# Fitting a nanobody to a bacterial HxlR-type helix-turn-helix protein

The site on this bacterial HTH hxlR-type domain-containing protein posed a mixed chemical problem. Its largely helical surface set tryptophans, a leucine and a loop proline among charged side chains, so a binder had to cover greasy patches without leaving buried charges unpaired.

Target sequence: MQQVPYVCGLAPAIDVISGKWKALLLWAIAEKPCRFGELKRAVPGITEKMLIQHLRELEADGIVHREVFHEIPPKVVYSATELGASLNKALEPLGAWGDAHITEISARRQRKASAISHGSESM

Starting nanobody (VHH): QVQLVESGGGLVQAGDSLRLSCAASGRTFGIVLLGWFRQAPGKERERVASIAVITDATDYADSVKGRFTISRDNAKRTLYLQMNTLKPEDTAVYYCAAQSVRFREYWGQGTQVTVSS

Modelled complex:
Amino acid sequence: MQQVPYVCGLAPAIDVISGKWKALLLWAIAEKPCRFGELKRAVPGITEKMLIQHLRELEADGIVHREVFHEIPPKVVYSATELGASLNKALEPLGAWGDAHITEISARRQRKASAISHGSESM
Amino acid sequence: QVQLVESGGGLVQAGDSLRLSCAASGRTFGIVLLGWFRQAPGKERERVASIAVITDATDYADSVKGRFTISRDNAKRTLYLQMNTLKPEDTAVYYCAAQSVRFREYWGQGTQVTVSS
């Protein structure tokens, strides 16, 4: 109790949705419960291996809930937990920021890449 | 929520090239697929080309493979269709389209391409 480490919440929040797929998967699942095949169709280019891996990681982090309905045939459905829904809401303003600024950021990155490839200032 | 505006259509001769542009504005969060579609008079709308936003993987209709190239420029939020070796059967209204991860579809108003023989 006398030594409580200073914890920055930003790093673990970013870690939970890291990579190119997890934020999109959460956004889809937060709208309505989804089956595996629906998620695979919703995100073109994701492999089954990656989708399985990400769903397991999101479940382990408490963001997504996996429910097995014991009917014939068995039905498996993924849904957002309360924690996952709150994270999805927290991500909305970040997405809006991205929409407002990514063209400028991308343009700056293109100019930097062009300057590096010309090597102009090394003489 | 995303708005799409096509440009670059026109009248050209068979064998010519033309580049279509599609400017995107508004909310693009969750857009995962971009594409070009076309509709000739009396025909159903067909997919011409698509690009997956995350992977840049492309797909083309057989009728345009090798002649058309889809690409995009994130700095300009613009989707392109480079159309080479145009044929009269390529005459159509061309539409830019986007699909979200929630399967919502967004469409431009279309741009006319006319290829005379």

Every structure and every effect on binding here was computed, and none was measured. Numbering runs sequentially along each chain, not by an antibody scheme. Target residues are always marked as such, and all others belong to the nanobody.

In the starting model, F29 in CDR1 and V101 and R102 in CDR3 gathered around target W27, while I54 in CDR2 lay against target K20, W21 and L24. R102 and R104 formed salt bridges with target E31, and T28 hydrogen-bonded to target D99. Each variant was built on and compared with the baseline, meaning the best design up to that point.

## 1. G30P and V101M

Introduced into the binder, G30P and V101M gave a predicted affinity that was severely compromised. G30 had grazed target L24 and W27, and V101 had nestled against target W27, A28 and A42, but the variant had no reliable pose. Proline restricts the backbone and methionine needs more room than valine, so either could have disturbed the fit.

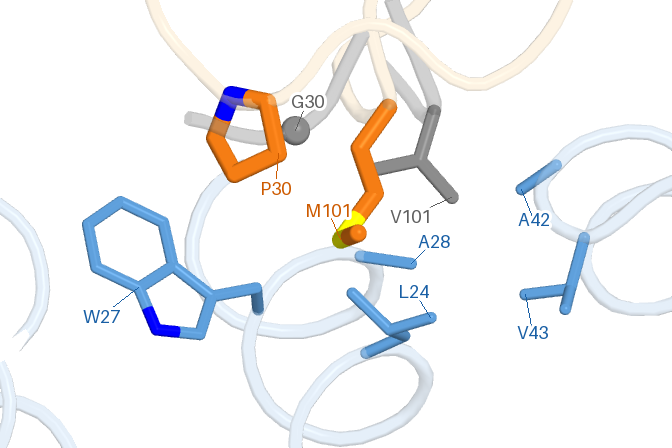
V101M and G30P are shown with old side chains in gray, new ones in orange, and target residues including L24, W27 and A42 in blue. Only one of the repeated predictions is pictured each time, with dashes for its possible hydrogen bonds; only those that persist from model to model count as bonds in the text.

## 2. A52P and V101I

Carrying A52P and V101I, the binder was predicted to be badly impaired relative to the baseline. A52 had made only glancing contact with target P44, so proline may have acted through the shape of CDR2. Isoleucine may also have crowded the space beside target W27 and A28. Without a dependable bound structure, both ideas remained guesses.

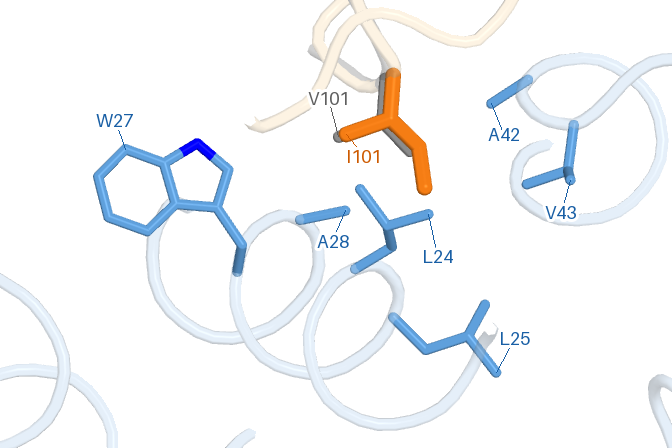
V101I is shown among target L24, W27, A28 and A42.

## 3. F103R and E105T

The F103R and E105T variant was expected to leave the binder about as able to bind as before, and it was not kept. F103 had rested on target R41 and A42. Arginine retained the contact with target A42 but brought a like charge near target R41, and framework R77 lost its packing against target T103. Position 105 made no lasting contact in either form. The aromatic ring at 103 therefore looked dispensable.

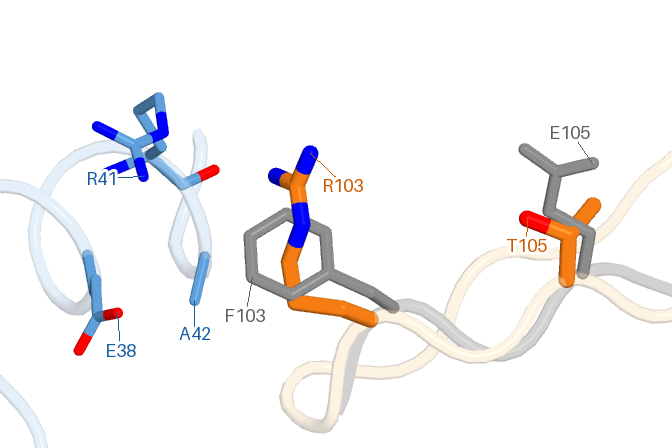
F103R and E105T are shown with target E38, R41 and A42.

## 4. V101A and F103M

The outcome of V101A and F103M was a predicted gain in binding, and both entered the baseline. Alanine kept valine's contact with target W27 but gave up target A28 and A42, while methionine stayed on target A42 and left target R41. Elsewhere, S100 came against target W27, L33 lost target P44, and T55 lost target G45.

These contacts, mostly losses, did not readily explain the gain. A smaller residue at 101 may have let CDR3 settle more comfortably against the tryptophan, although neither replacement was tested alone.

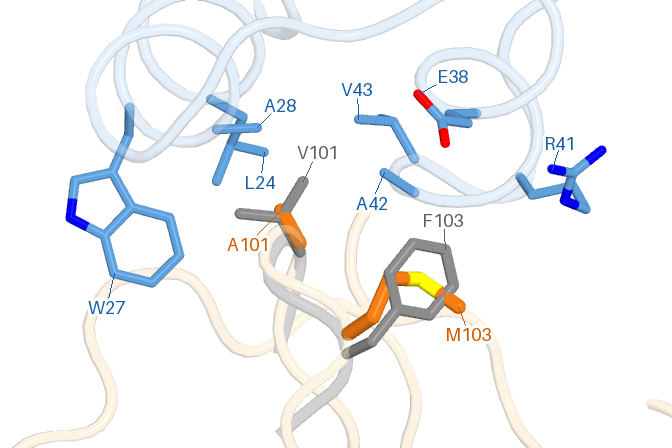
V101A and F103M are shown beside target W27, A28, R41 and A42.

## 5. F29L and S100L

Introducing F29L and S100L sharply decreased the computed affinity and left the binder without a convincing placement. Both original residues had touched target W27. Removing an aromatic ring at one position while adding branched bulk at the other may have reshaped the surface that received the indole ring.

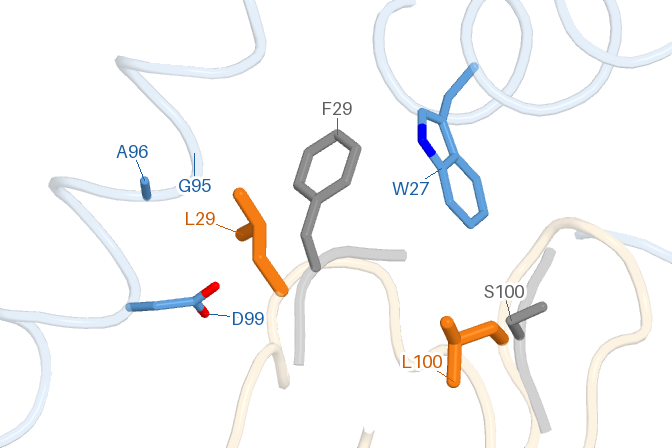
F29L and S100L, overlaid on the earlier design's pose, are shown with target W27, G95, A96 and D99.

## 6. G30L and R104L

For predicted binding, G30L with R104L was highly detrimental, and no trustworthy complex emerged. Leucine at 104 could not preserve the salt bridge to target E31. At 30, it put a sizeable side chain where glycine had just brushed target L24 and W27. Lost charge pairing and crowding were both plausible causes.

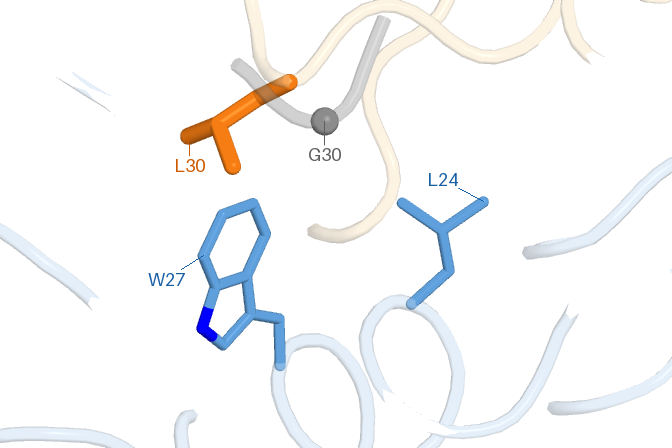
G30L is shown next to target L24 and W27.

## 7. I54V and R102N

Together, I54V and R102N gave a much weaker modelled affinity. I54 had covered target K20, W21 and L24, while R102 had lain along target W27 and E31 and hydrogen-bonded to the backbone of that tryptophan. Both replacements shortened a contacting side chain, so insufficient reach was a reasonable inference, though the new pose was too uncertain to confirm it.

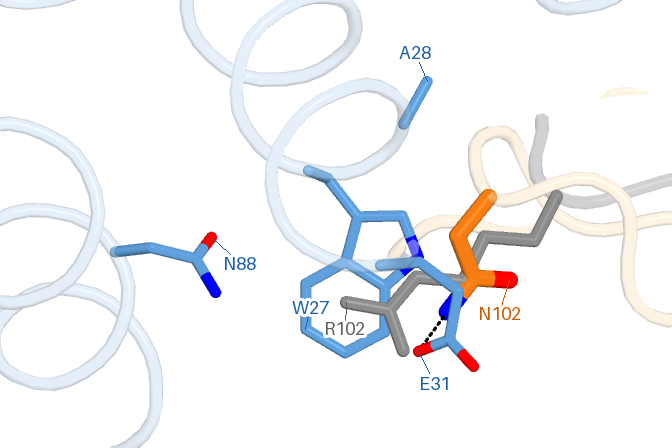
R102N is shown with target W27, A28, E31 and N88.

## 8. F29M and A101G

With F29M and A101G, the binder fell far below the baseline in predicted binding and had no well-defined position on the target. F29 and A101 had both leaned on target W27. Methionine lacks a flat ring, and glycine removes a methyl group while loosening the backbone, so support for the tryptophan may have weakened at two points.

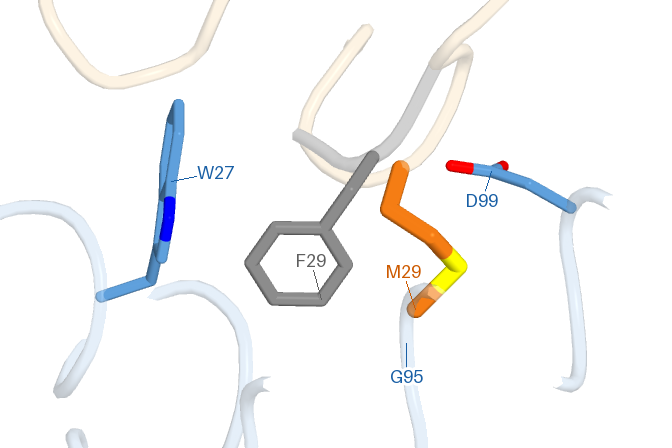
F29M is shown near target W27, G95 and D99.

## 9. T28I and A52L

The T28I and A52L variant was predicted to leave the binder better able to bind, and it became the baseline. Position 28 exchanged a hydrogen bond to target D99 for packing against it, while neighbouring F29 gained a backbone hydrogen bond to the same aspartate. Leucine at 52 reached target P44, where alanine had made no steady contact.

A proline ring offers a nonpolar surface well suited to leucine, and the new backbone bond may have compensated for the lost threonine hydroxyl. The benefit could not be assigned to either replacement alone.

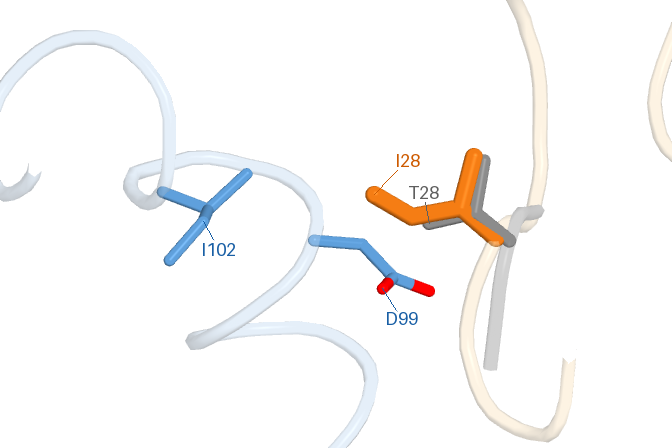
T28I is shown with target D99 and I102.

## 10. F29L and M103N

The result of F29L and M103N was a loss of predicted binding. Leucine still touched target W27, but the backbone hydrogen bond from position 29 to target D99 disappeared. Asparagine, shorter and more polar than methionine, let go of target A42 and found no other stable partner.

The decline was milder than in variant 5, which also contained F29L. That hinted at a cost from S100L there, although the two baselines differed.

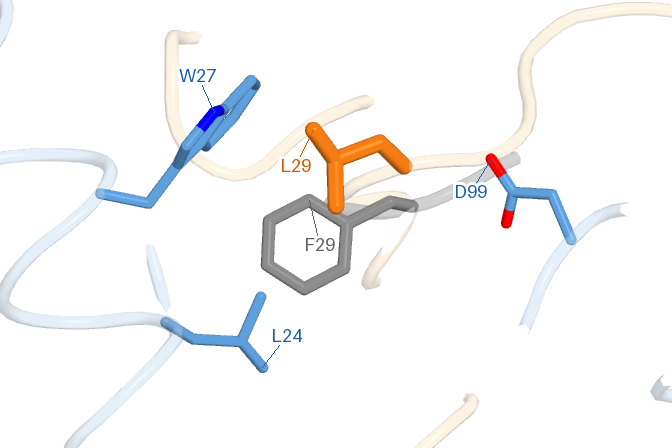
F29L is shown alongside target L24, W27 and D99.

## 11. R27D and I54L

Introducing R27D and I54L greatly reduced the expected affinity, with no credible bound arrangement. In the baseline, the binder's R27 had formed a salt bridge with target D99, so aspartate probably turned attraction into repulsion. Leucine at 54 kept isoleucine's size but moved its branch point, which might also have altered the fit against target K20, W21 and L24.

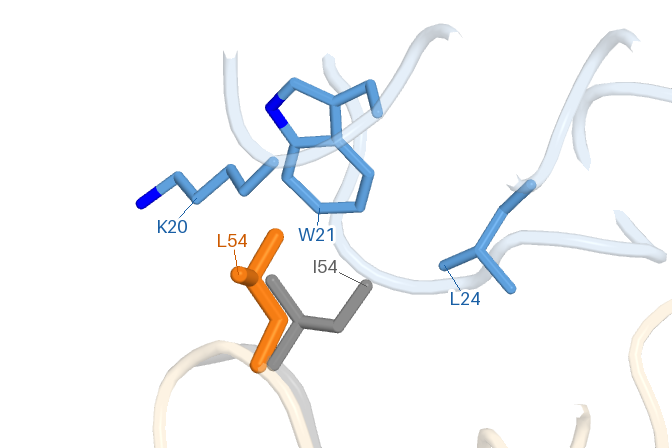
I54L, superimposed on the earlier design's pose, is shown with target K20, W21 and L24.

## 12. F29N and T55S

For modelled binding, F29N with T55S was strongly detrimental. F29 had packed against target W27 and bonded through its backbone to target D99, and T55 had rested on target W21. The new contacts could not be established, but each replacement removed nonpolar surface beside a tryptophan, which may have made those rings less favorable to bury.

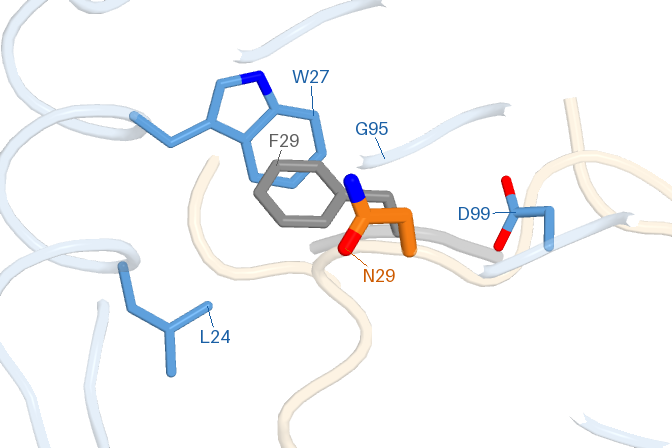
F29N is shown with target L24, W27, G95 and D99.

## 13. I54M and S100D

Introduced into the binder, I54M and S100D gave an improved predicted affinity, and both were carried forward. Methionine kept the contacts with target K20, W21 and L24 and added a backbone hydrogen bond to target K20. Aspartate lay against target W27, as serine had. Nearby, T55 regained target G45 and A101 reached target L24.

An unbranched, flexible side chain may have let CDR2 seat better than the branched isoleucine, valine or leucine did. S100D could have contributed as well, although its contacts offered no clear reason.

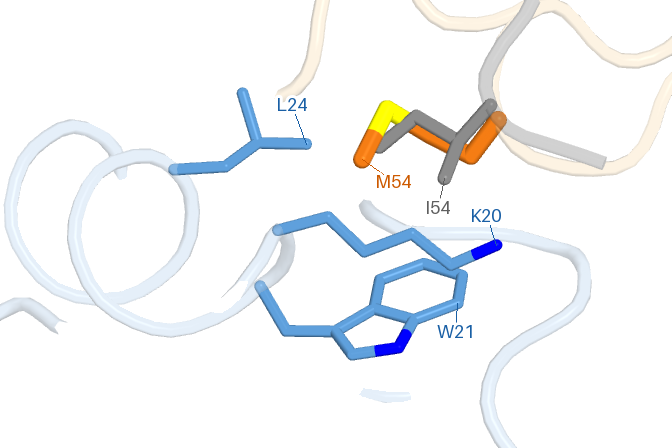
I54M is shown against target K20, W21 and L24.

## 14. I28V and G30R

Carrying I28V and G30R, the binder was heavily impaired in computed binding and could not be placed with confidence. I28 had met target D99 through both packing and a backbone hydrogen bond, and valine trimmed it by one carbon. Arginine at 30 was the more drastic chemical change, adding bulk and charge beside target L24 and W27, but the two effects were not separated.

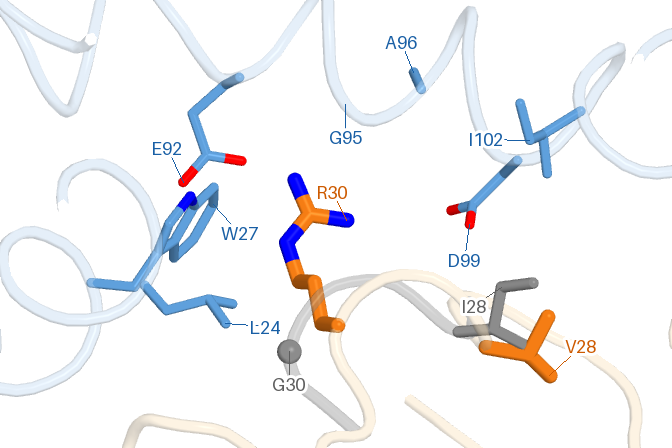
G30R and I28V are shown with target L24, W27, E92, D99 and I102.

## 15. T55N and R102P

The T55N and R102P variant was predicted to be far less able to bind, and its pose was unresolved. T55 had contacted target W21 and G45, a spot that may have suited an amide less well. Proline at 102 removed the long side chain that had spanned target W27 and E31. It probably also sacrificed the hydrogen bond to the target backbone and constrained CDR3.

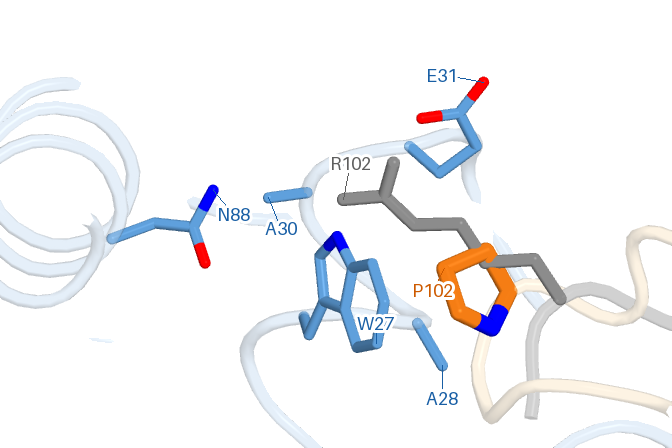
R102P is shown near target W27, A28, A30 and E31.

## 16. G30N and A101G

The outcome of G30N and A101G was a large predicted loss of binding, with no reliable interface to inspect. G30 had skimmed target L24 and W27, and A101 had packed against the same pair. Asparagine may have added bulk where there was little room, while glycine removed a methyl group that had been making contact.

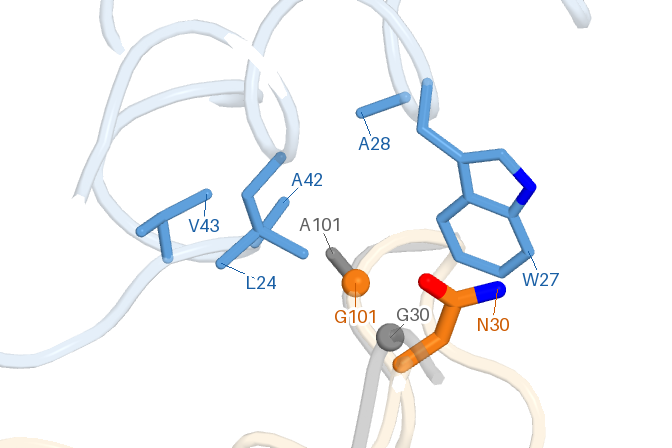
A101G and G30N, laid onto the earlier design's pose, are shown with target L24, W27, A28 and A42.

## 17. I28V and R102S

Introducing I28V and R102S steeply decreased the predicted affinity and left the binding mode uncertain. Valine offered less surface to target D99, and serine was probably too short to reproduce arginine's contacts with target W27 and E31. This agreed with the other variants at 102, but I28V had also appeared in an earlier large loss and could have shared responsibility.

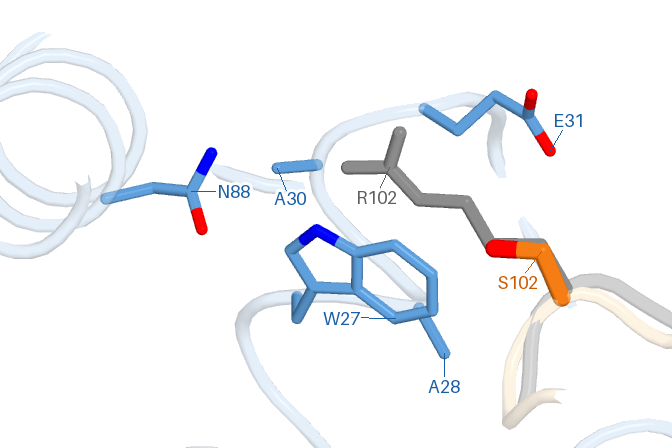
R102S, placed on the earlier design's pose, is shown with target W27, A28, E31 and N88.

## The resulting design

The best design was variant 13, which carried T28I, A52L, I54M, S100D, V101A and F103M. It was predicted to bind far better than the starting nanobody, and its interface was modelled with confidence.

Final sequence: QVQLVESGGGLVQAGDSLRLSCAASGRIFGIVLLGWFRQAPGKERERVASILVMTDATDYADSVKGRFTISRDNAKRTLYLQMNTLKPEDTAVYYCAAQDARMREYWGQGTQVTVSS

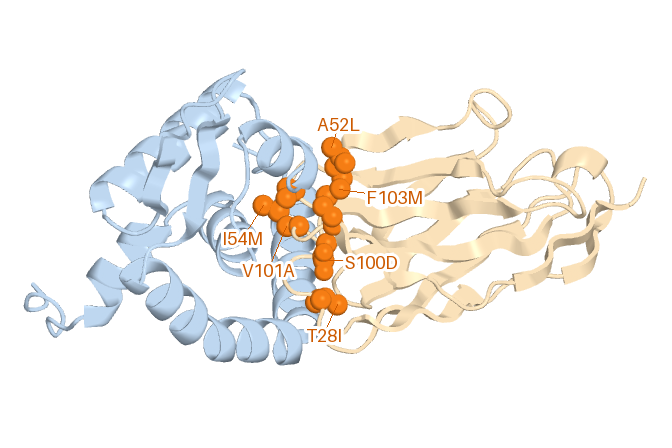
The whole final complex is shown with the target in pale blue, the binder in pale orange, and side chains that differ from the start as orange spheres.

## What this target wanted from a binder

The predictions favored a close fit around target W27, supplied by aromatic F29, short polar D100, small A101 and the long side chain of R102. At the neighbouring patch of target K20, W21, L24 and P44, they favored nonpolar V32, L52 and M54, with T55 alongside. Methionine at 103 covered target A42, where an aromatic ring appeared unnecessary.

The favored design also gave the target's acids polar partners. R104 paired with target E31, and positions 28 and 29 made backbone hydrogen bonds to target D99. The framework extended the interface, with D73 bonding to target Q110, A75 resting on target S106 and A107, and R77 engaging target D99, I102 and T103.

The predictions disfavored variants that replaced G30, F29 or R102, made position 101 larger than valine or reduced it to glycine, put proline into the binding loops, or removed the positive charge at 27 or 104. The same held for leucine at 100, valine or leucine at 54, serine or asparagine at 55, valine at 28 and asparagine at 103. Because every variant contained two replacements, these cautions were firmest at 29, 30 and 102, where several different replacements all accompanied weaker predicted binding.